The target was a BlaI/MecI/CopY family transcriptional regulator from Alphaproteobacteria.

Target sequence: MTPLPNPPELILLKALWAHGDMPVRRLHDVCASDLGWSFSSTRKTIDRMADKGFVSVHKGSGPAKVSARVSKTTTLARMARAFFGQVLEVDGPLPATAFSGSRLLSDEELDELEGLLDLRDH

Starting binder sequence: MKLKNLTPKERERYIRDSGKGSAKMFLGKYGYILKDEEDRKEIFKIFDKLVEEVIEEFKEAEQ

Predicted starting complex, target first:
Amino acid sequence: MTPLPNPPELILLKALWAHGDMPVRRLHDVCASDLGWSFSSTRKTIDRMADKGFVSVHKGSGPAKVSARVSKTTTLARMARAFFGQVLEVDGPLPATAFSGSRLLSDEELDELEGLLDLRDH
Amino acid sequence: MKLKNLTPKERERYIRDSGKGSAKMFLGKYGYILKDEEDRKEIFKIFDKLVEEVIEEFKEAEQ
């Protein structure tokens, strides 16, 4: 089972999808204002993404280079499917309670979902 | 209201409305990353496709 990227990982992947393969330092520099991290933290995150299968790190005689291993379309589709699947699995009399502990839904998303579930009453 | 209490037509409408809400919620969560108009259009397309897949699954399950 392939995990889904978290928000920092998605930031890094979007840079790779938009700009192509690049050295680790350049990837950090492109993303630094969005991440708010040191280079060391970005490097560690990239190594973990490689373990998850999101990127490859190519070490040669020059600086290490990073390539995306997952496509933008497939990744976004997987994230959307997981998201929509949780919205639709609500079954029972207390939907707000069922969503309160979900790691995929924010407080704003719970409020919007509850509004959608109440549309039938009007 | 629960899906089990809905007629087939009401269930389809609920699934379609839920798809629109989910796409908006998804973009609320990830939109600060997925800022491009192209990204937003792709997300709506993906959710539209997911909605049709779920509706088709309910039709097949009723066999």

All structures here were computed models of the binder with its target, and all binding outcomes were predictions rather than measurements.

## Candidate 1: L34H + V51M

Predicted affinity was far lower than for the starting design, the first reference. The binder's loop residue Leu34 had rested against target Leu10 and Leu76, and Val51, in its second helix, against target Phe84. No reliable complex emerged. Polar histidine may have suited the leucines poorly, or methionine may have crowded Phe84.

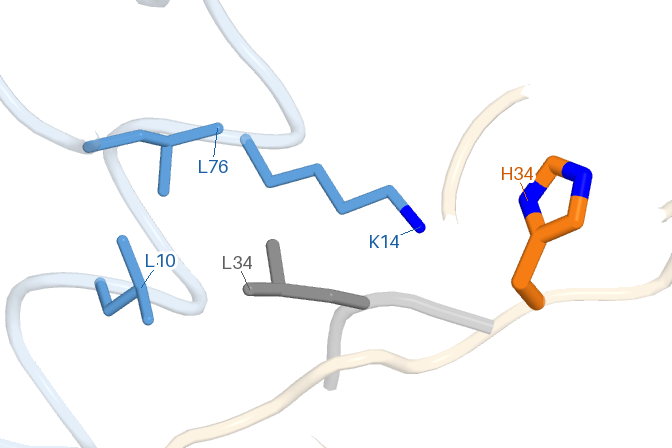
L34H overlaid on the reference pose near target Leu10, Lys14 and Leu76, with the old side chain gray, the new one orange and target residues blue. Throughout, dashed lines are the polar contacts of just the one model drawn; only those that persist from model to model count as bonds in the text.

## Candidate 2: L34F + L50I

Predicted affinity was essentially unchanged, so the reference stayed. Phe34 kept the contacts with target Leu10 and Leu76 and added Lys14, while Ile50, like the leucine, met target Ala80, Arg81 and Phe84. The binder moved, exchanging its Asp36 salt bridge to target Lys14 for one from Glu42 to target Lys72. Both substitutions preserved hydrophobic character, which probably explained the tolerance.

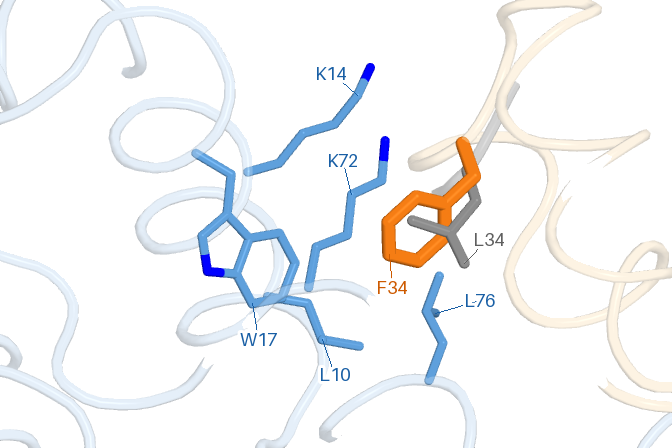
L34F with target Leu10, Lys14, Trp17, Lys72 and Leu76.

## Candidate 3: M1Y + L34E

The predicted effect was strongly negative, and the binder could not be placed with confidence. Its Met1 had only grazed target Asp121. The likelier cause was Glu34, which put a charge where leucine had covered target Leu10 and Leu76.

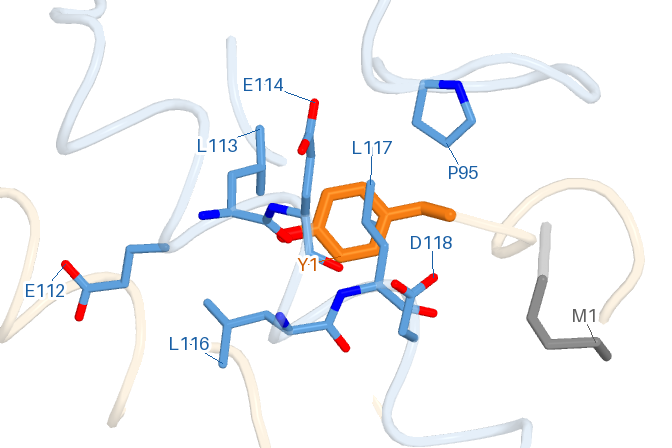
M1Y overlaid on the reference pose near target Pro95, Leu113, Leu116 and Leu117.

## Candidate 4: F26I + L34F

This pair had much lower predicted affinity. Phe26, in the binder's first helix, had contacted target Met79, Ala80 and Phe83; in the altered pose, isoleucine missed Ala80. Phe34 made the same contacts as in candidate 2, where it was tolerated, so suspicion fell on the loss of the ring at 26.

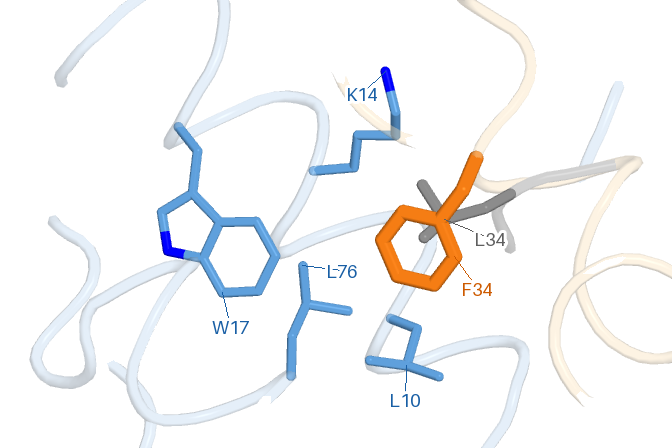
L34F beside target Leu10, Lys14, Trp17 and Leu76.

## Candidate 5: F26N + E53L

Predicted affinity was again far lower, with no dependable model of the complex. Asn26 offered a small polar group to the target's nonpolar Met79, Ala80 and Phe83, and Leu53 could not keep the second helix's salt bridge to target Arg81. Either could have contributed.

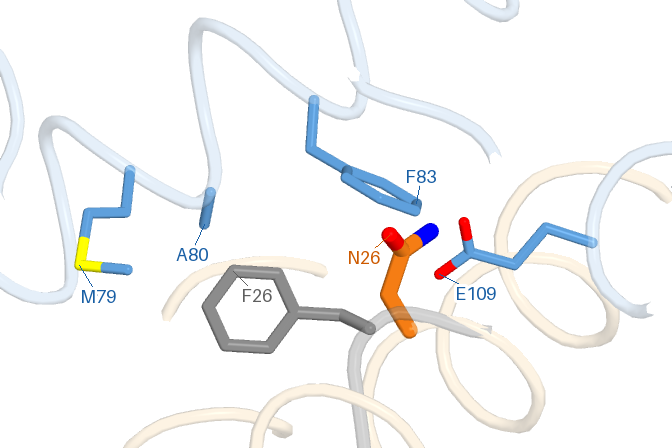
F26N overlaid on the reference pose near target Met79, Ala80 and Phe83.

## Candidate 6: K2N + F26H

The predicted effect was large and negative, and the binder's placement became uncertain. Its Lys2 had made no lasting target contact, which pointed to His26. A smaller, more polar ring apparently could not replace phenylalanine against target Met79 and Phe83.

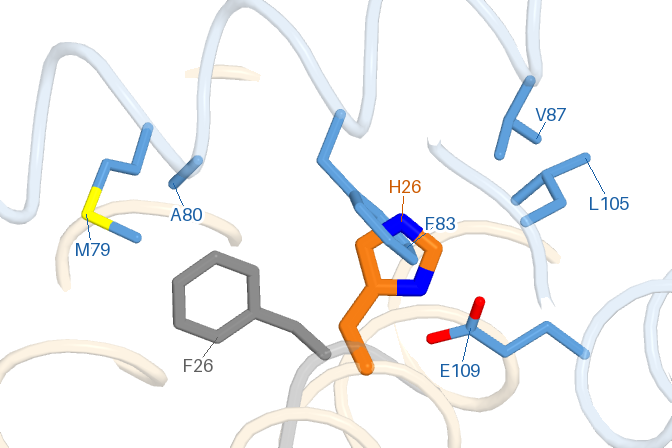
F26H overlaid on the reference pose near target Met79, Ala80, Phe83 and Val87.

## Candidate 7: E10D + I33V

The predicted effect was neutral, and neither first-helix substitution was kept. The binder settled differently, and its previously unengaged position 10 formed a salt bridge with target Arg103. The shorter Val33 lost target Pro7 but retained Leu10, Ile11 and a backbone hydrogen bond to Lys14. Gain and loss may have cancelled.

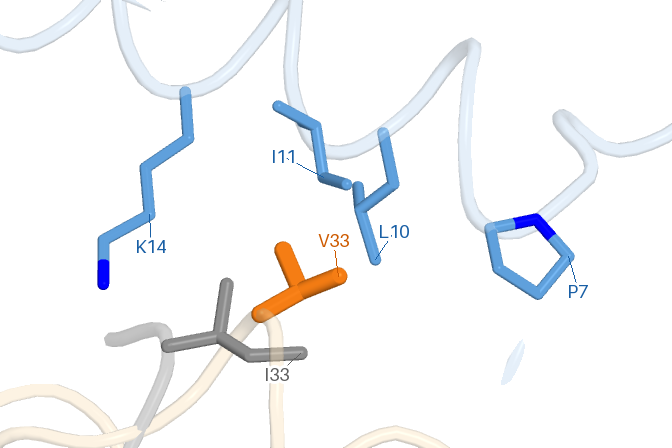
I33V with target Pro7, Leu10, Ile11 and Lys14.

## Candidate 8: Y32E + L50K

Predicted affinity was much lower. Binder Tyr32 had only brushed target Pro7, a contact that glutamate lost. Lys50 still reached target Phe84 but gave up Ala80 and brought a positive charge close to Arg81. Repulsion and poorer nonpolar contact plausibly outweighed the new contacts of binder Tyr30 with target Pro7 and Phe83.

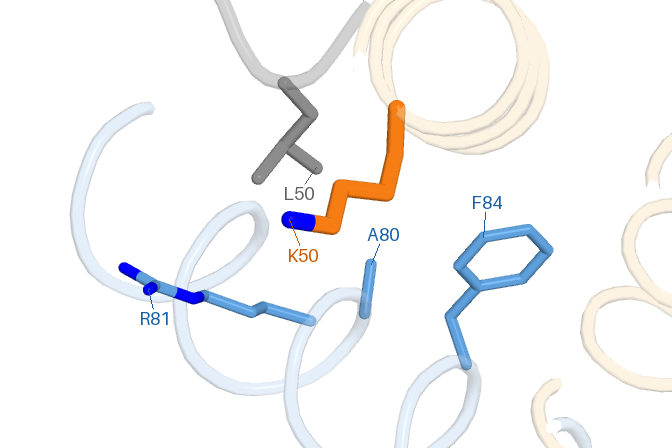
L50K with target Ala80, Arg81 and Phe84.

## Candidate 9: E10K + F26R

These substitutions had a strongly negative predicted effect and yielded no trustworthy complex. Binder Glu10 had lacked a stable partner, whereas Arg26 introduced a charge at the hydrophobic patch around target Phe83, making it the more probable cause.

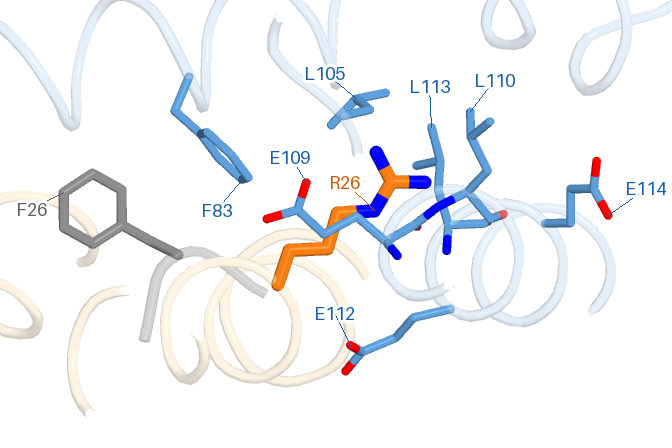
F26R overlaid on the reference pose near target Phe83, Leu105, Glu109 and Leu113.

## Candidate 10: I15E + D17M

Predicted affinity was far lower, and no convincing binding arrangement was found. In the first helix, Ile15 had made only a glancing contact with target Phe84, and Asp17 no consistent one. The contacts did not explain the result, although a charge at 15 might have disturbed the binder's own core.

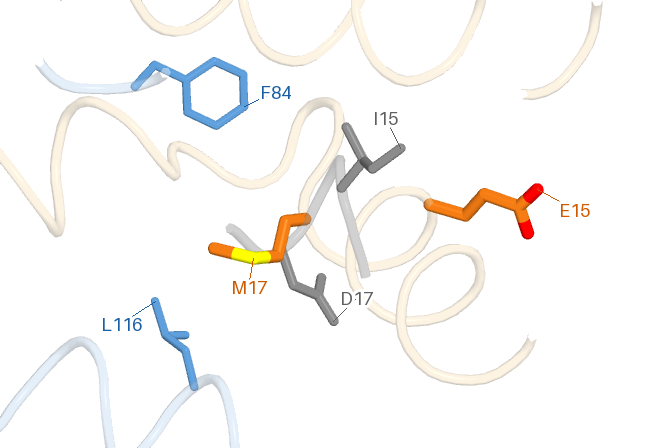
I15E + D17M overlaid on the reference pose near target Phe84 and Leu116.

## Candidate 11: L3F + F26I

The predicted effect was heavily negative. Binder position 3, in a loop, went from skimming target Leu88 to contacting Ala96. Ile26 reached target Met79, Ala80 and Phe83 this time, but the binder moved and its Leu34 left target Leu76. Both isoleucine variants fared poorly, suggesting that phenylalanine's broad, flat shape mattered as well as its hydrophobicity.

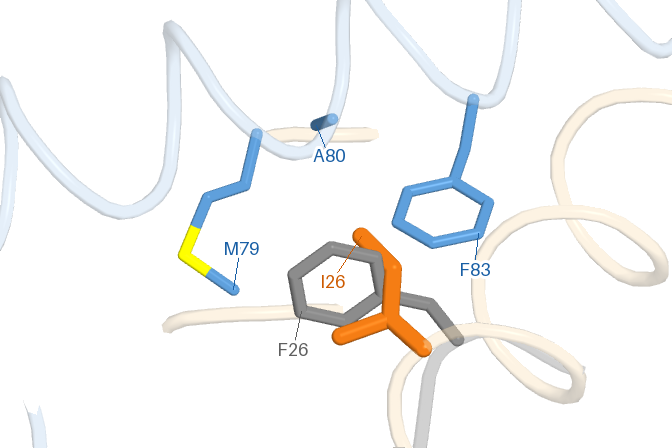
F26I with target Met79, Ala80 and Phe83, the old binder overlaid on the new pose.

## Candidate 12: S18A + V51A

Predicted affinity was higher, and this candidate became the reference. Ala18, in the first helix, kept the serine's light contacts with target Phe84 and Leu88 and also brushed Leu113. Ala51 still met Phe84, and in the adjusted pose binder Lys35 formed a salt bridge with target Asp34. Small, helix-favoring alanines may have seated Phe84 more comfortably, but neither was tested alone.

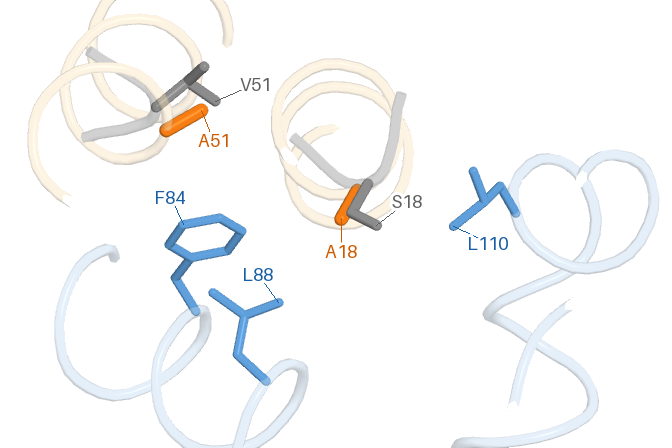
S18A + V51A with target Phe84, Leu88 and Leu110, the old binder overlaid on the new pose.

## Candidate 13: Y30V + F47M

Predicted affinity was far below that of the new reference. Val30, in the first helix, contacted target Leu10 instead of Met79, and Met47, in the second, kept target Ala80 and Phe84 but lost Phe83. The salt bridges from binder Lys35 to target Asp34 and from binder Asp36 and Asp39 to target Lys14 also broke. Removing both rings probably left the hydrophobic interface underfilled.

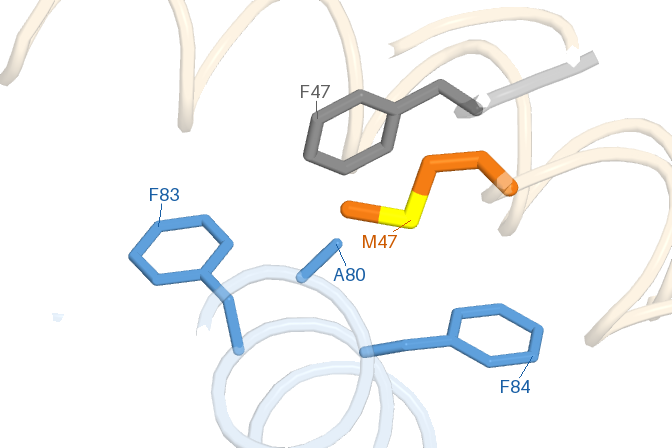
F47M with target Ala80, Phe83 and Phe84.

## Candidate 14: F47W + F58Y

The predicted effect was sharply negative, leaving no credible pose. Binder Phe58 had no persistent target contact, while Phe47 had fitted against target Ala80, Phe83 and Phe84. Tryptophan may have been too bulky for that space.

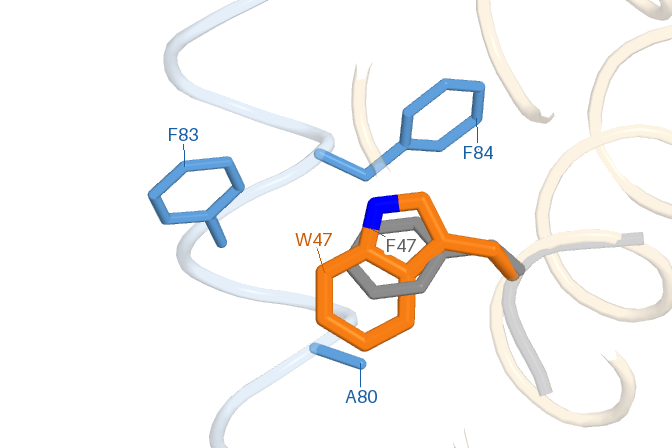
F47W overlaid on the reference pose near target Ala80, Phe83 and Phe84.

## Candidate 15: K29M + E42L

The predicted effect was positive, and both substitutions were carried forward into a new reference. Met29, in the first helix, lay against target Phe83, which lysine had only grazed. Leu42, in the second, replaced a hydrogen bond to target Thr73 with nonpolar contacts to Thr73, Leu113 and Leu117.

In the new arrangement, binder Tyr14 hydrogen-bonded to target Asp91, and binder Lys45 and Lys49 met target Leu113 and Leu105, respectively. The wider hydrophobic coverage seemed to outweigh the lost salt bridges to target Asp34 and Arg81, though the two substitutions could not be credited separately.

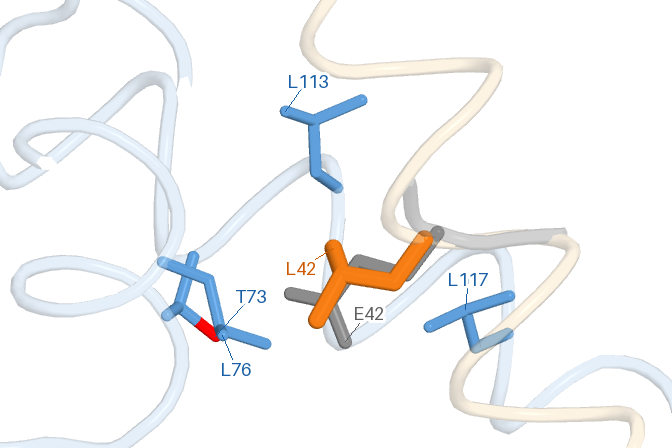
E42L with target Thr73, Leu76, Leu113 and Leu117, the old binder overlaid on the new pose.

## Candidate 16: D17I + E62D

Predicted affinity stayed about level, and the reference was retained. Binder position 62 remained unengaged, while Ile17 found new partners in target Leu105, Glu112 and Leu113. The binder moved, gaining contacts near the target's C-terminus but losing those of its Tyr14 with target Asp91, Leu42 with Leu117 and Lys45 with Leu113. This looked like an even trade.

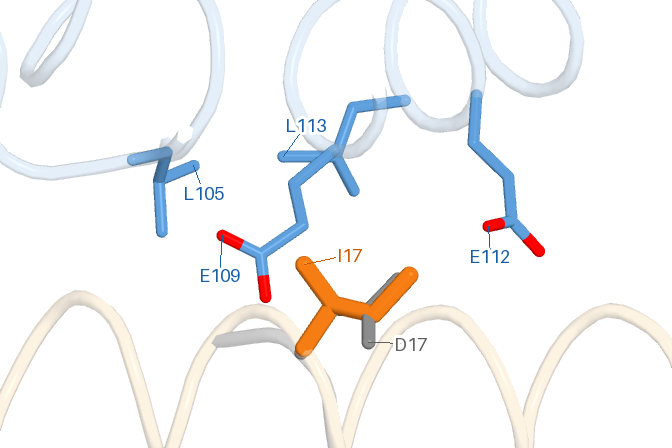
D17I with target Leu105, Glu109, Glu112 and Leu113, the old binder overlaid on the new pose.

## Candidate 17: S22F + K45E

Predicted affinity was much lower. Ser22, in the first helix, had sat against target Phe83 and Phe84; phenylalanine met Phe84, Val87 and Leu88 instead. Binder position 45 lost target Leu113, and contacts with target Asp91, Leu105 and Leu117 also disappeared, although the Arg81 salt bridge returned. The large ring may have pushed the binder out of position, and glutamate may have been a poorer partner for Leu113.

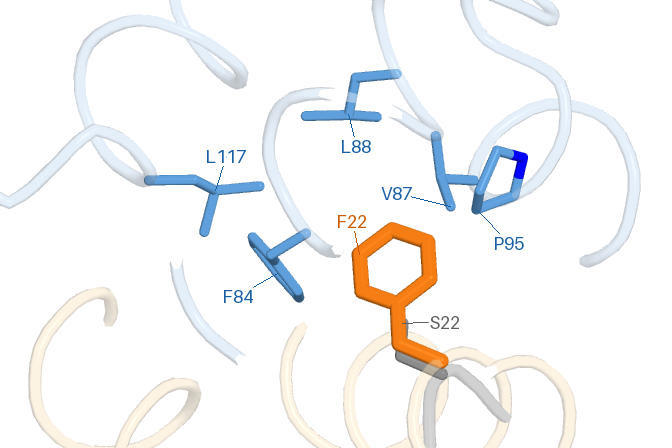
S22F with target Phe84, Val87 and Leu88, the old binder overlaid on the new pose.

## Candidate 18: E38R + F58L

The predicted effect was negligible, so neither second-helix substitution was adopted. Arg38 lightly contacted target Leu117, Asp118 and Leu119, where glutamate had no regular partner. Leu58 kept target Leu94 and added Pro95. These contacts were probably too peripheral to matter.

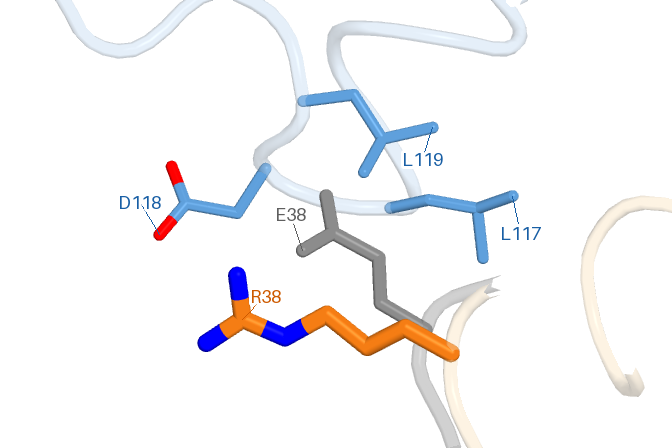
E38R with target Leu117, Asp118 and Leu119.

## Candidate 19: F47M + A51I

Predicted affinity was lower, and the reference stood. As in candidate 13, Met47 kept target Ala80 and Phe84 but lost Phe83. Ile51 contacted Phe84 just as alanine had, so its extra bulk added no partner. The repeated loss of Phe83 suggested that position 47 needed its ring, though Ile51 may also have contributed.

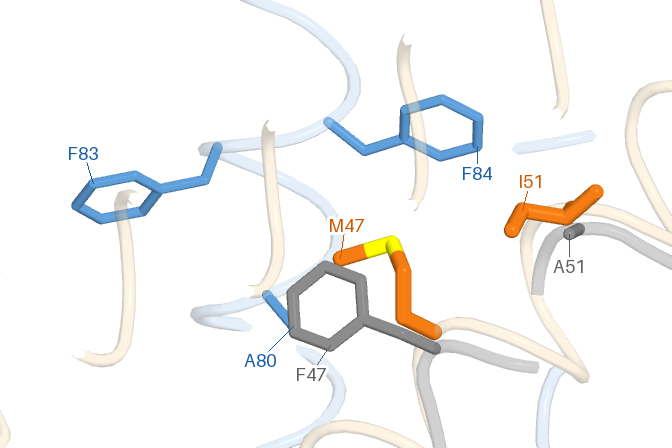
F47M + A51I with target Ala80, Phe83 and Phe84.

## The final design and what the predictions favored

Candidate 15 was the best design overall, carrying S18A + K29M + E42L + V51A. Its predicted affinity was far higher than the starting design's, and its interface was modelled with confidence.

Final binder sequence: MKLKNLTPKERERYIRDAGKGSAKMFLGMYGYILKDEEDRKLIFKIFDKLAEEVIEEFKEAEQ

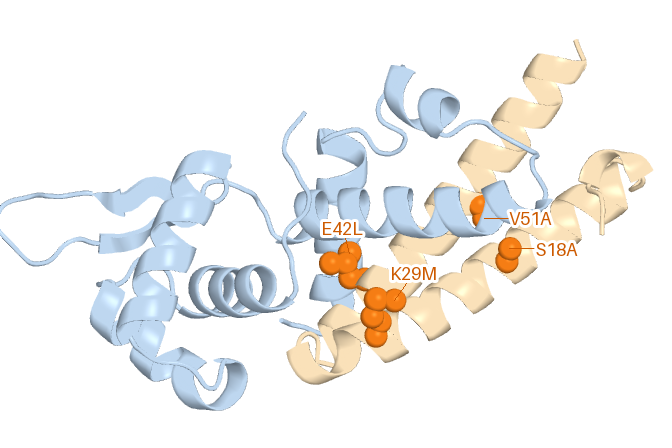
The final complex, with the target pale blue, the binder pale orange and the side chains changed from the start as orange spheres.

The predictions favored hydrophobic coverage of the target's helical surface from Leu76 to Leu88, centered on Phe83 and Phe84. Phenylalanine was preferred at binder positions 26 and 47, as every candidate replacing either had lower predicted affinity, though always alongside a second substitution. Leucine or isoleucine suited position 50, and leucine or phenylalanine suited 34. Small side chains were favored near target Phe84, with alanine at binder positions 18 and 51 and serine at 22.

Around this center, the favored design used Met29 against target Phe83 and Leu42 against target Leu113 and Leu117. Its Tyr30 and Ile33 covered target Leu10, and its acidic Asp36 and Asp39 paired with target Lys14, with Asp39 also reaching Lys72. Extra contacts at the edges did not reliably raise predicted affinity. The predictions argued against polar or charged side chains at binder positions 26 and 34, a positive charge at 50 beside target Arg81, and added bulk at 22, 47 or 51.